# Mutating an antibody against ribosomal protein uL29

The target was uL29, a protein of the large ribosomal subunit, from Verrucomicrobiota. The site was a mostly helical surface near which the start of the chain also lay, with many arginines among its hydrophobic and acidic side chains.

Target sequence: MTAKEIREMSLQEIEKKLSDTRSALLSIQLKKGAATIEKSSSIREQRRDIARMETILLQKKRAHVTEGSVS

Starting antibody Fv: VH: EVKLLESGGGLVQPGGSQKLSCAASGFIFSKNVYSWVRQAPGKGLEWIGEIIIRFDDINYTPSLKDKFIISRDNAKNTLYLQMSKVRSEDTALYYCARTLGNAMDYWGQGTTLTVSS VL: DIVMTQAAFSNPVTLGTSASISCRSSKSLQLDDGPAQLYWYLQKPGQSPQLLIYQASNRASGVPDRFSSSGSGTDFTLRISRVEAEDVGVYYCAQDLQVPVTFGGGTKLEIK

Here is the predicted structure of the unmutated complex.
Amino acid sequence: MTAKEIREMSLQEIEKKLSDTRSALLSIQLKKGAATIEKSSSIREQRRDIARMETILLQKKRAHVTEGSVS
Amino acid sequence: EVKLLESGGGLVQPGGSQKLSCAASGFIFSKNVYSWVRQAPGKGLEWIGEIIIRFDDINYTPSLKDKFIISRDNAKNTLYLQMSKVRSEDTALYYCARTLGNAMDYWGQGTTLTVSS
Amino acid sequence: DIVMTQAAFSNPVTLGTSASISCRSSKSLQLDDGPAQLYWYLQKPGQSPQLLIYQASNRASGVPDRFSSSGSGTDFTLRISRVEAEDVGVYYCAQDLQVPVTFGGGTKLEIK
């Protein structure tokens, strides 16, 4: 997933996708067997996706707080 | 806005050690992905490695794994590239880059390491 | 390691005409059903590299629409319509499908 795609998502959509991606990462990590280029590349890709989504989610939440100055 | 500033280059004798720094500002440092890339004079780009800070996951070009150590200090928003046993072929311009998409979308201006005769 | 191959020079082009730069990988860069993990960077004289294209076909923020990229699998082409003087530099393709990330040798774009 790209940063552009994630920025176009709602907070709820990002949180759901994060949950799904964390579950997928855990599933791959629990598989026993020889490390392959395909397995290590998938783990790396999912870790990068999680990092990307968490960064953008936090940015969106900070923008919400500064925009949502309420009386 | 993200800004990346490399430092710590200069003249180093063969067999010596050096530590390069990359100061990041503008974004959430602790959740980003950063890479080190070098460019020897008149040559192309060579990826050294990356750190996925969220997972403390560090990946290197295998042939460079014994020469370089990537690290960071989250409190200082700073990445490091420690190098050891430098040789003349390590003379290069060293860049740090941030990866937010699936690409290195922000690059610093680089710091030059020169390994003397 | 995935080897990325580019010619060192493009044919010199006249300002305002089109240029093409080719890149070939030693292995398919397709990610299952997803976009190819192929990236283009421009390094202008005396400058740091800048991202032009990500995932084979997407322009990075601020990149003019006269830049486009096509290709899939192992063969990719960057096209520049209406070449301008500011487009002079070295164009690198790169793959980010697997570690280590690898770059092509770069293709220098020259103006007649």

All structures and changes in binding described here were computed, and none was measured. Antibody residues carry the prefix H: for the heavy chain or L: for the light chain, while residues without a prefix belong to the target. Numbering runs sequentially along each chain rather than following an antibody convention. Each mutant was made from the best design so far and compared with it.

## The isoleucines of CDR-H1 and CDR-H2

H:I28→H was predicted to be strongly deleterious. In the starting design, this CDR-H1 isoleucine rested against target L58 and R62. With histidine, the antibody could not be placed reliably on the target, so there were no new contacts to interpret. A polar ring may have been a poor substitute for an aliphatic side chain beside a leucine.

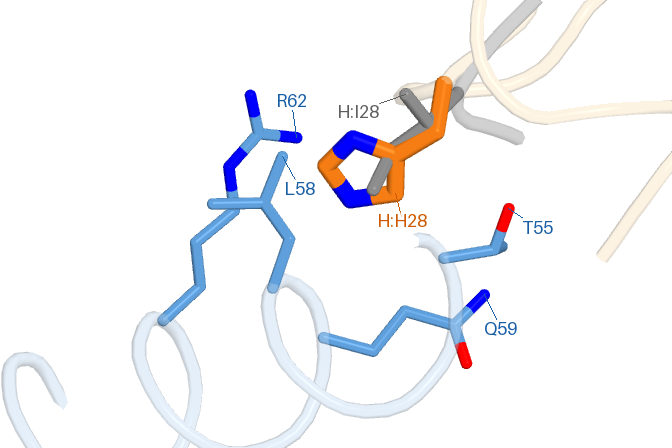
H:I28→H is overlaid on the earlier pose near target T55, L58, Q59 and R62, with the old side chain in gray, the new one in orange and target residues in blue. In every panel, a dashed line is a polar contact in that particular model; the text goes by what most predictions agree on, which may be fewer bonds.

With H:I52→D, the modelled interface deteriorated sharply. The CDR-H2 isoleucine had packed against target R47 and R48, and the mutant had no dependable binding geometry. An acid might seem a natural partner for arginines, but arginine also has a hydrocarbon stem and a flat face, which a nonpolar neighbour probably suited better.

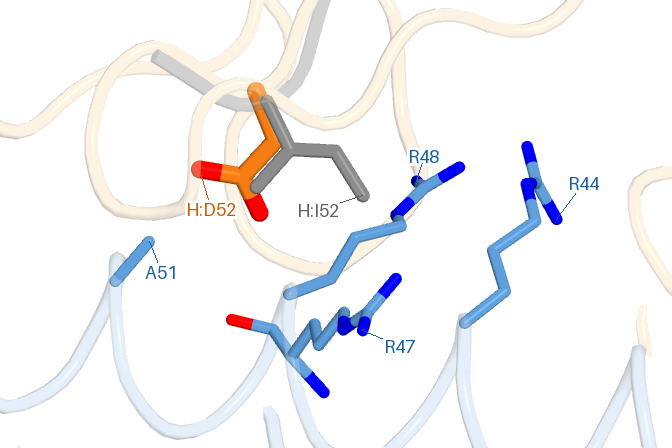
H:I52→D is shown on the earlier pose with target R44, R47, R48 and A51.

The H:I52→T mutant was predicted to bind far more weakly, and its position on the target was uncertain. Threonine keeps the branched shape of isoleucine and adds no charge, but it is smaller and carries a hydroxyl. Together with the aspartate result, this suggested that packing against R47 and R48 depended on nonpolar bulk.

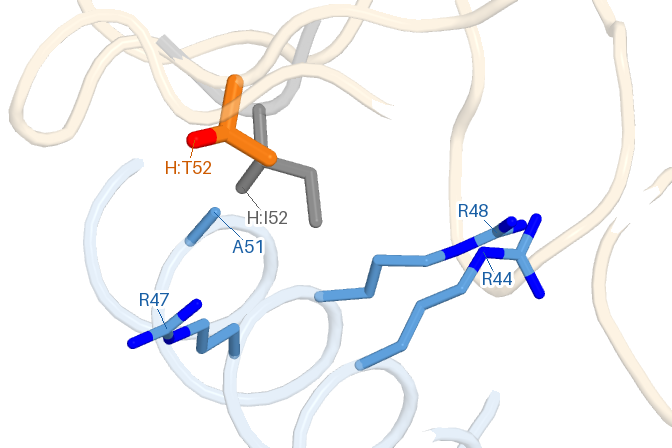
Target R44, R47, R48 and A51 surround H:I52→T, overlaid on the earlier pose.

Back in CDR-H1, H:I28→W made the modelled interface deteriorate severely. Tryptophan offered more hydrophobic surface to L58 and R62, yet no convincing complex emerged. Since both ring-shaped replacements fared badly, shape may have mattered here as much as hydrophobicity.

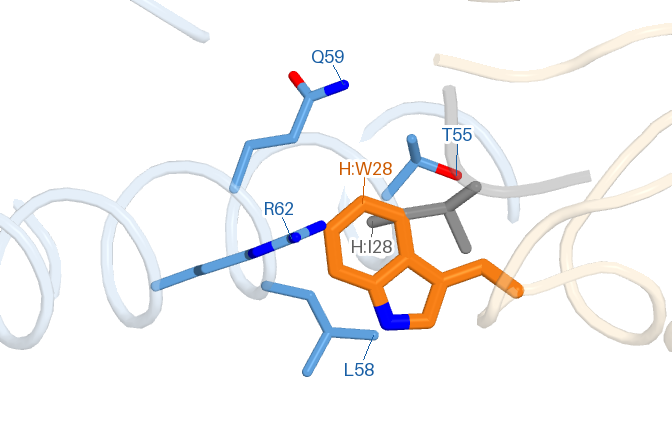
H:I28→W appears beside target T55, L58, Q59 and R62.

## CDR-L3 and CDR-H2 along the arginine-rich helix

L:D96→E was predicted to be highly deleterious. The CDR-L3 aspartate had formed salt bridges with target R44 and R48, whereas the glutamate mutant could not be positioned with confidence. The charge was unchanged, so the likely difficulty was reach: an extra methylene can carry a carboxylate out of register with its partners.

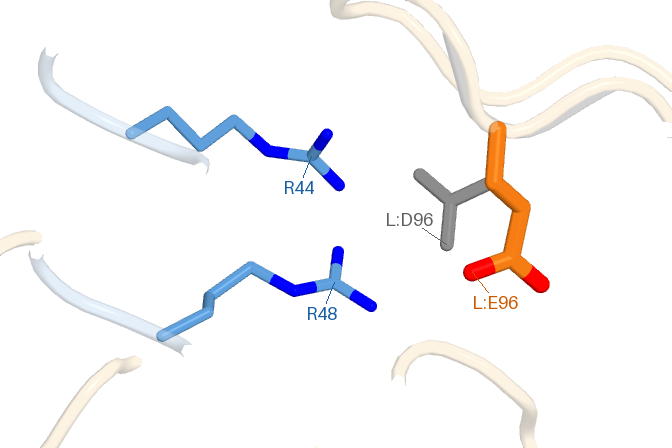
L:D96→E is drawn on the earlier pose with target R44 and R48.

With H:R54→L, the modelled interface improved. The CDR-H2 arginine had packed against target E54 and formed a salt bridge with it, but also lay close to the positive charge of R22. Leucine made nonpolar contact with I50, A51 and E54, while H:K31 stopped packing against T55. Relief from repulsion and the added packing plausibly outweighed the lost salt bridge. This mutant became the best design so far.

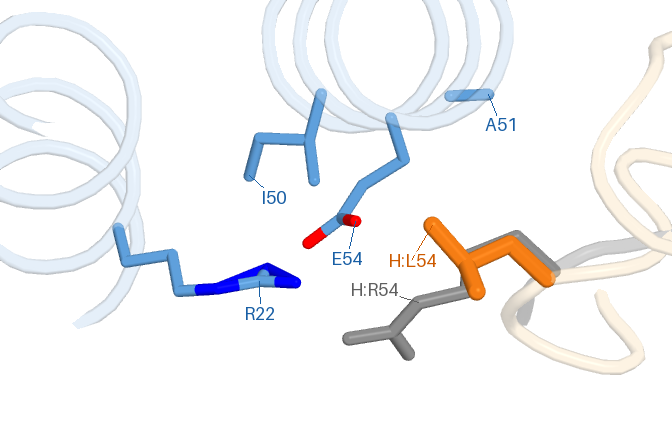
H:R54→L is shown among target R22, I50, A51 and E54.

H:I52→T + H:T99→S was predicted to bind much more weakly. H:I52 had lain against R47 and R48, while H:T99 in CDR-H3 had only grazed R48. The mutant gave no trustworthy structure. Threonine at H:52 had already been damaging alone, which made it the likelier cause, although the effect of the serine was not isolated.

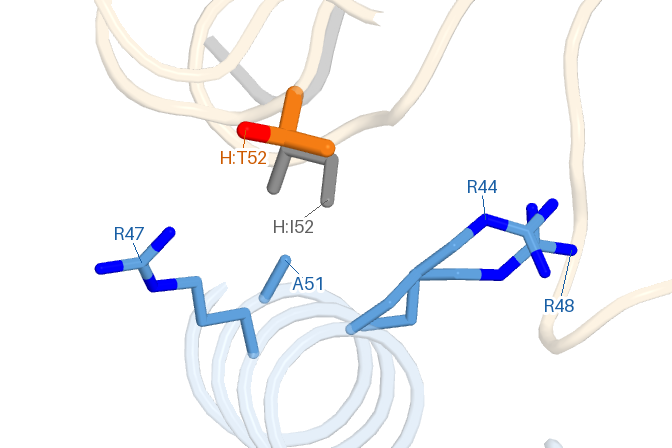
The H:I52→T mutation is placed on the earlier pose beside target R44, R47, R48 and A51.

After H:F55→K, the modelled interface deteriorated greatly. The CDR-H2 phenylalanine had nestled against target L25, R47 and I50. In the mutant, the antibody adopted a different pose, with lysine touching E45 and forming a salt bridge to it. That ion pair apparently did not compensate for removing an aromatic ring from a largely hydrophobic patch.

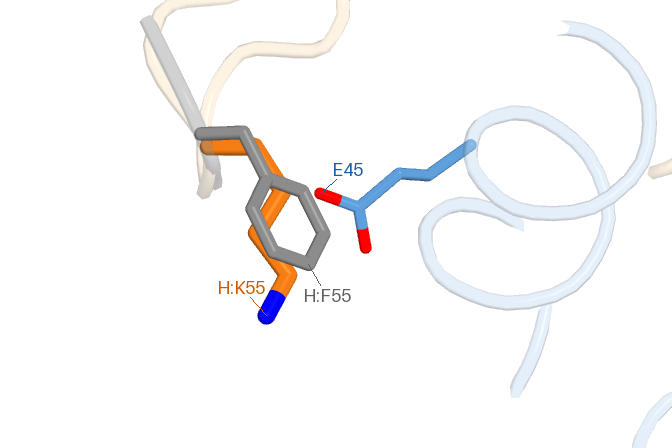
H:F55→K is shown with target E45, with the previous binder superimposed on the new pose.

## CDR-H3 and the neighbouring acidic residues

H:N102→L was predicted to be beneficial. The CDR-H3 asparagine had hydrogen-bonded to target R52, whereas leucine leaned on T2, near the start of the target chain. Elsewhere, L:L97 gained a backbone hydrogen bond with S41. The benefit may have come from the new packing, a small adjustment across the interface, or both. The mutation was carried forward alongside H:R54→L.

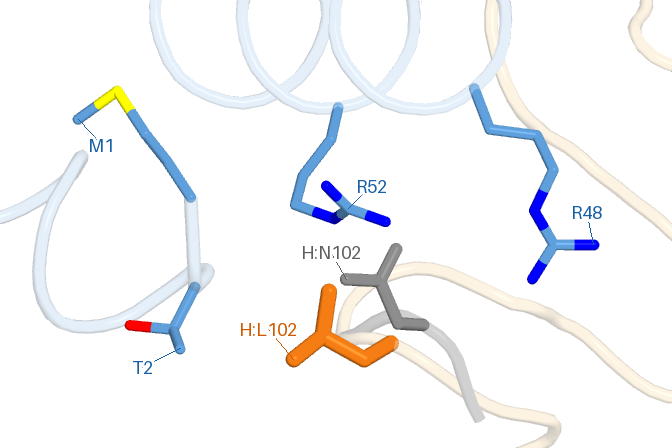
H:N102→L appears with target M1, T2, R48 and R52.

The L:D96→G mutant was predicted to bind far more weakly. Glycine removed the carboxylate that had paired with R44 and R48, and the binding geometry became uncertain. With both a longer acid and the absence of a side chain disfavored, this position seemed to need the charge and the length of aspartate together.

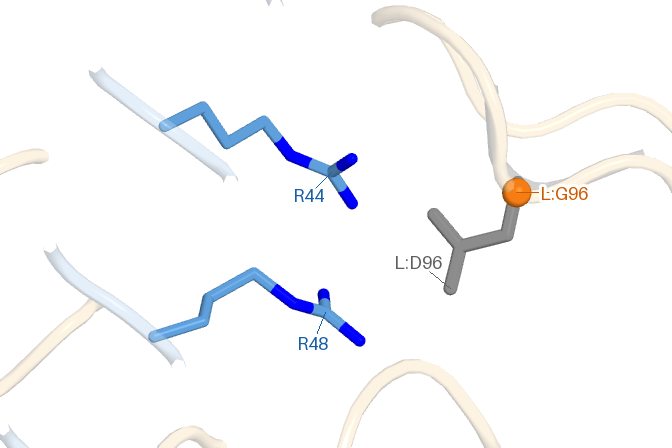
Target R44 and R48 are drawn beside L:D96→G on the earlier pose.

H:E50→I + H:G101→W caused the modelled interface to deteriorate drastically. H:E50 in CDR-H2 had formed salt bridges with R44 and R48, and H:G101 in CDR-H3 had made a backbone hydrogen bond with R52. No reliable arrangement was found for the mutant. Lost charge pairing, crowding by tryptophan, or both could have been responsible.

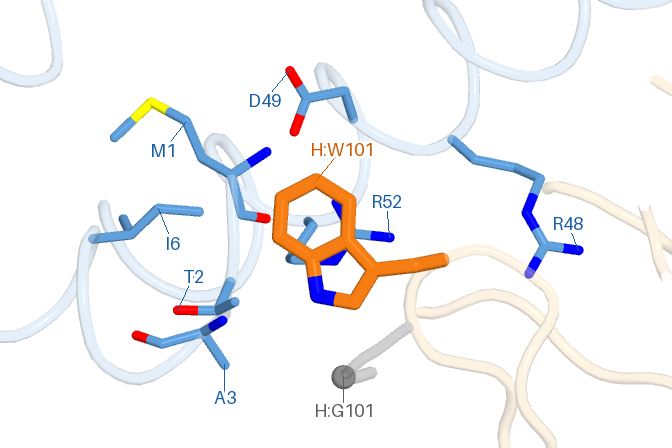
H:G101→W is overlaid on the earlier pose near target M1, T2, A3, I6, R48, D49 and R52.

## CDR-H2 and the CDR1 loops

H:F55→P + L:L31→R was predicted to be strongly deleterious. Proline kept contact with R47 and made a backbone hydrogen bond with it, but did not reach L25 or I50. In CDR-L1, L:L31 had no consistent target contact at this stage, and the arginine replacing it packed against E45 and formed a salt bridge. Meanwhile, H:L54 lost its packing on I50 and A51, and H:I28 lost a contact it had acquired with T55. The loss of packing probably outweighed the polar gains, though the mutations were not tested separately.

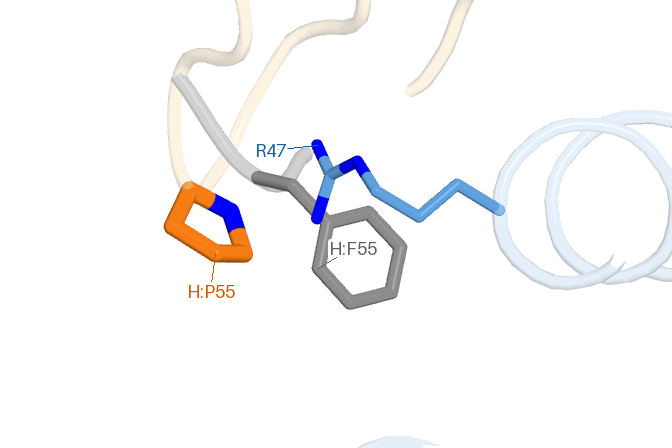
H:F55→P is shown beside target R47, with the previous binder superimposed on the new pose.

The mutant H:I28→L + H:E50→Q was predicted to bind much more weakly and could not be placed dependably. Both changes looked conservative. Leucine shifted the branch point of the side chain that had met T55 and L58, while glutamine neutralized the one that had paired with R44 and R48. The lost charge was a plausible cause, but other replacements of H:I28 had also been poorly tolerated.

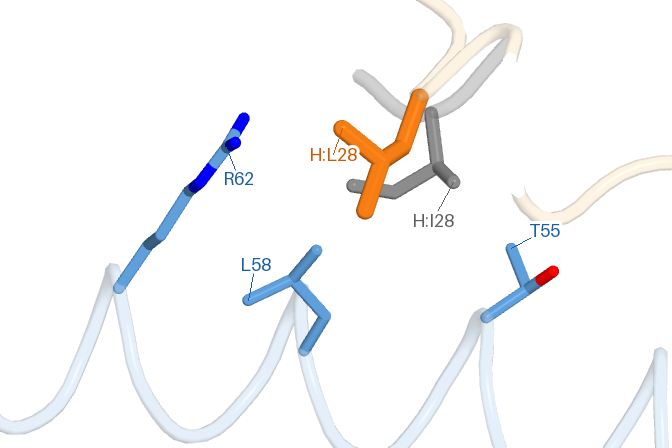
H:I28→L is drawn on the earlier pose with target T55, L58 and R62.

With H:E50→V, the modelled interface deteriorated markedly, leaving no well-defined complex. Valine is short and uncharged and could not reproduce the salt bridges to R44 and R48. This mutant isolated the position, supporting the inference that removing the glutamate had also hurt in the earlier combinations.

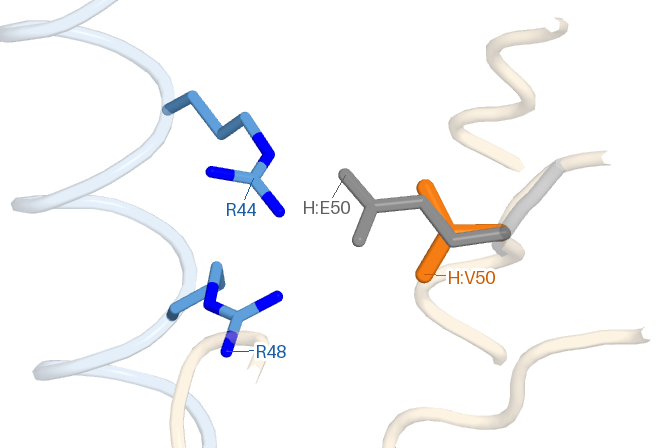
H:E50→V is overlaid on the earlier pose next to target R44 and R48.

H:L54→D + L:L31→S was predicted to be severely deleterious. Aspartate exchanged the packing on I50, A51 and E54 for a salt bridge with R22, while bringing its negative charge close to E54. Neither leucine nor serine at L:31 engaged the target consistently. H:N32 gained a hydrogen bond to T55, but H:I28 lost its contact with T55, H:K31 its salt bridge with E54, and H:L100 its backbone hydrogen bond with R52. Lying between R22 and E54, position H:54 appeared to expose a charge of either sign to repulsion.

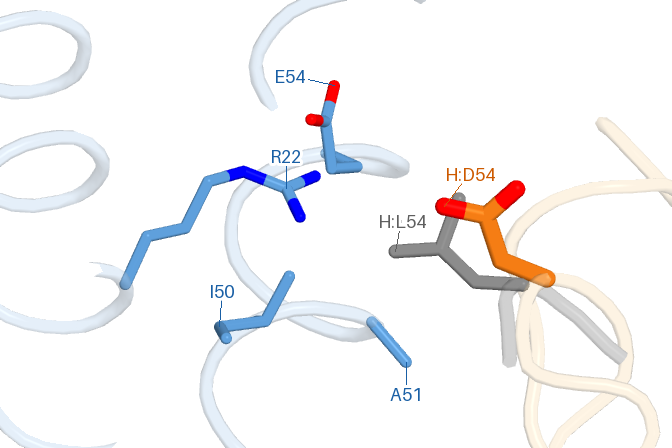
H:L54→D appears among target R22, I50, A51 and E54.

For H:F55→P + L:D96→F, the prediction was much weaker binding, with no credible placement of the antibody. The pair removed both the ring that had covered L25, R47 and I50 and the acid that had engaged R44 and R48. Each position had been sensitive to other single mutations, so either loss might have been enough.

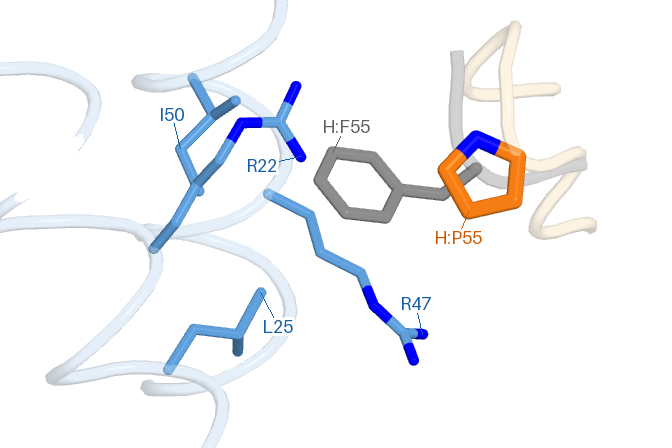
H:F55→P is shown on the earlier pose with target R22, L25, R47 and I50.

H:L54→N was predicted to be deleterious. Asparagine hydrogen-bonded to E54 in place of leucine's packing against I50, A51 and E54. Backbone hydrogen bonds appeared between H:K31 and T55 and between H:L102 and R48, while H:I28 lost contact with T55. Because asparagine is neutral and close to leucine in size, the result suggested that leucine's nonpolar character had contributed beyond simply avoiding a charge.

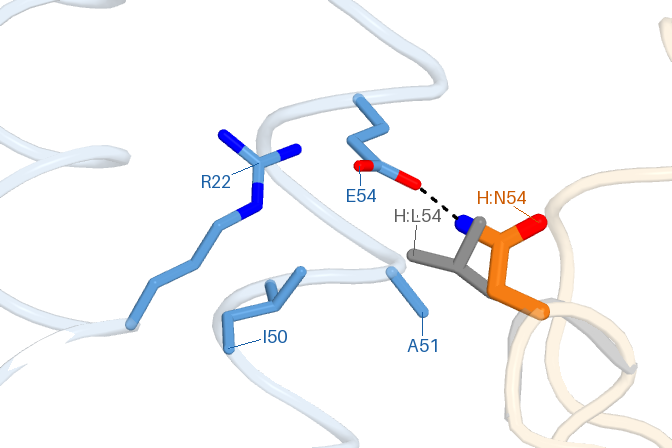
Target R22, I50, A51 and E54 are drawn around H:L54→N.

H:K31→L + H:N32→G, in CDR-H1, was predicted to bind more tightly. Leucine retained the lysine's packing against E54 without its salt bridge. The asparagine had only brushed T55, and glycine made no lasting contact. H:L102 gained a backbone hydrogen bond with R48, but H:L54 no longer packed against I50, A51 or E54. These contacts did not readily explain the improvement, and neither mutation could be credited alone. Both were kept.

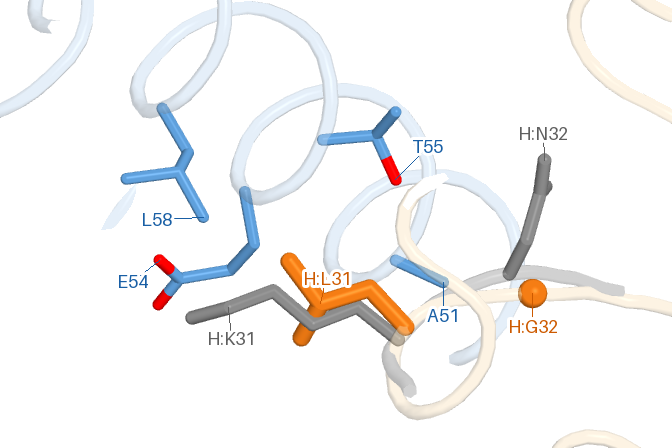
H:K31→L + H:N32→G is shown with target A51, E54, T55 and L58.

## The whole interface

The best design overall carried H:K31→L + H:N32→G + H:R54→L + H:N102→L, with the light chain unchanged. It was predicted to bind far more tightly than the starting antibody, and its interface was modelled with confidence.

Final sequence: VH: EVKLLESGGGLVQPGGSQKLSCAASGFIFSLGVYSWVRQAPGKGLEWIGEIIILFDDINYTPSLKDKFIISRDNAKNTLYLQMSKVRSEDTALYYCARTLGLAMDYWGQGTTLTVSS VL: DIVMTQAAFSNPVTLGTSASISCRSSKSLQLDDGPAQLYWYLQKPGQSPQLLIYQASNRASGVPDRFSSSGSGTDFTLRISRVEAEDVGVYYCAQDLQVPVTFGGGTKLEIK

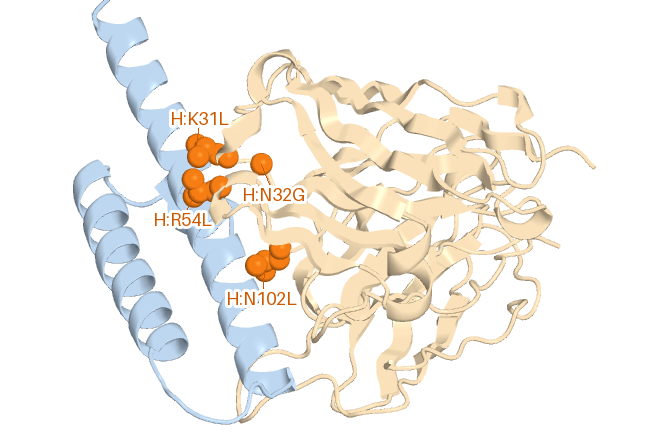
The whole final complex is shown with the target in pale blue, the binder in pale orange and the side chains that differ from the start as orange spheres.

The predictions favored a binder that met target R44 and R48 with well-placed acids: glutamate at H:50 and aspartate at L:96. Around them, they favored nonpolar packing, with isoleucine at H:52 against R47 and R48, phenylalanine at H:55 against L25, R47 and I50, and isoleucine at H:28 against T55 and L58. Every mutant that altered one of these positions was predicted to bind much more weakly.

The final model also included a salt bridge from H:D57 to R47, backbone hydrogen bonds from H:L100 and H:G101 to R52, and packing of H:V33 on R48, L:Q98 on I37 and L:V99 on R44. The individual importance of these contacts was not tested.

The predicted gains came from replacing polar or charged residues around that core. Leucine was preferred at H:102, beside T2, and at H:31 when paired with glycine at H:32. It was also the best residue tried at H:54, although its packing did not persist in the final model. The predictions argued against a charge at H:54, a ring at H:28, a small polar residue at H:52, loss of the aromatic ring at H:55, removal of the acid at H:50 or L:96, and a longer acid at L:96. Overall, they favored keeping the central salt bridges and hydrophobic contacts intact over trading them for new polar interactions.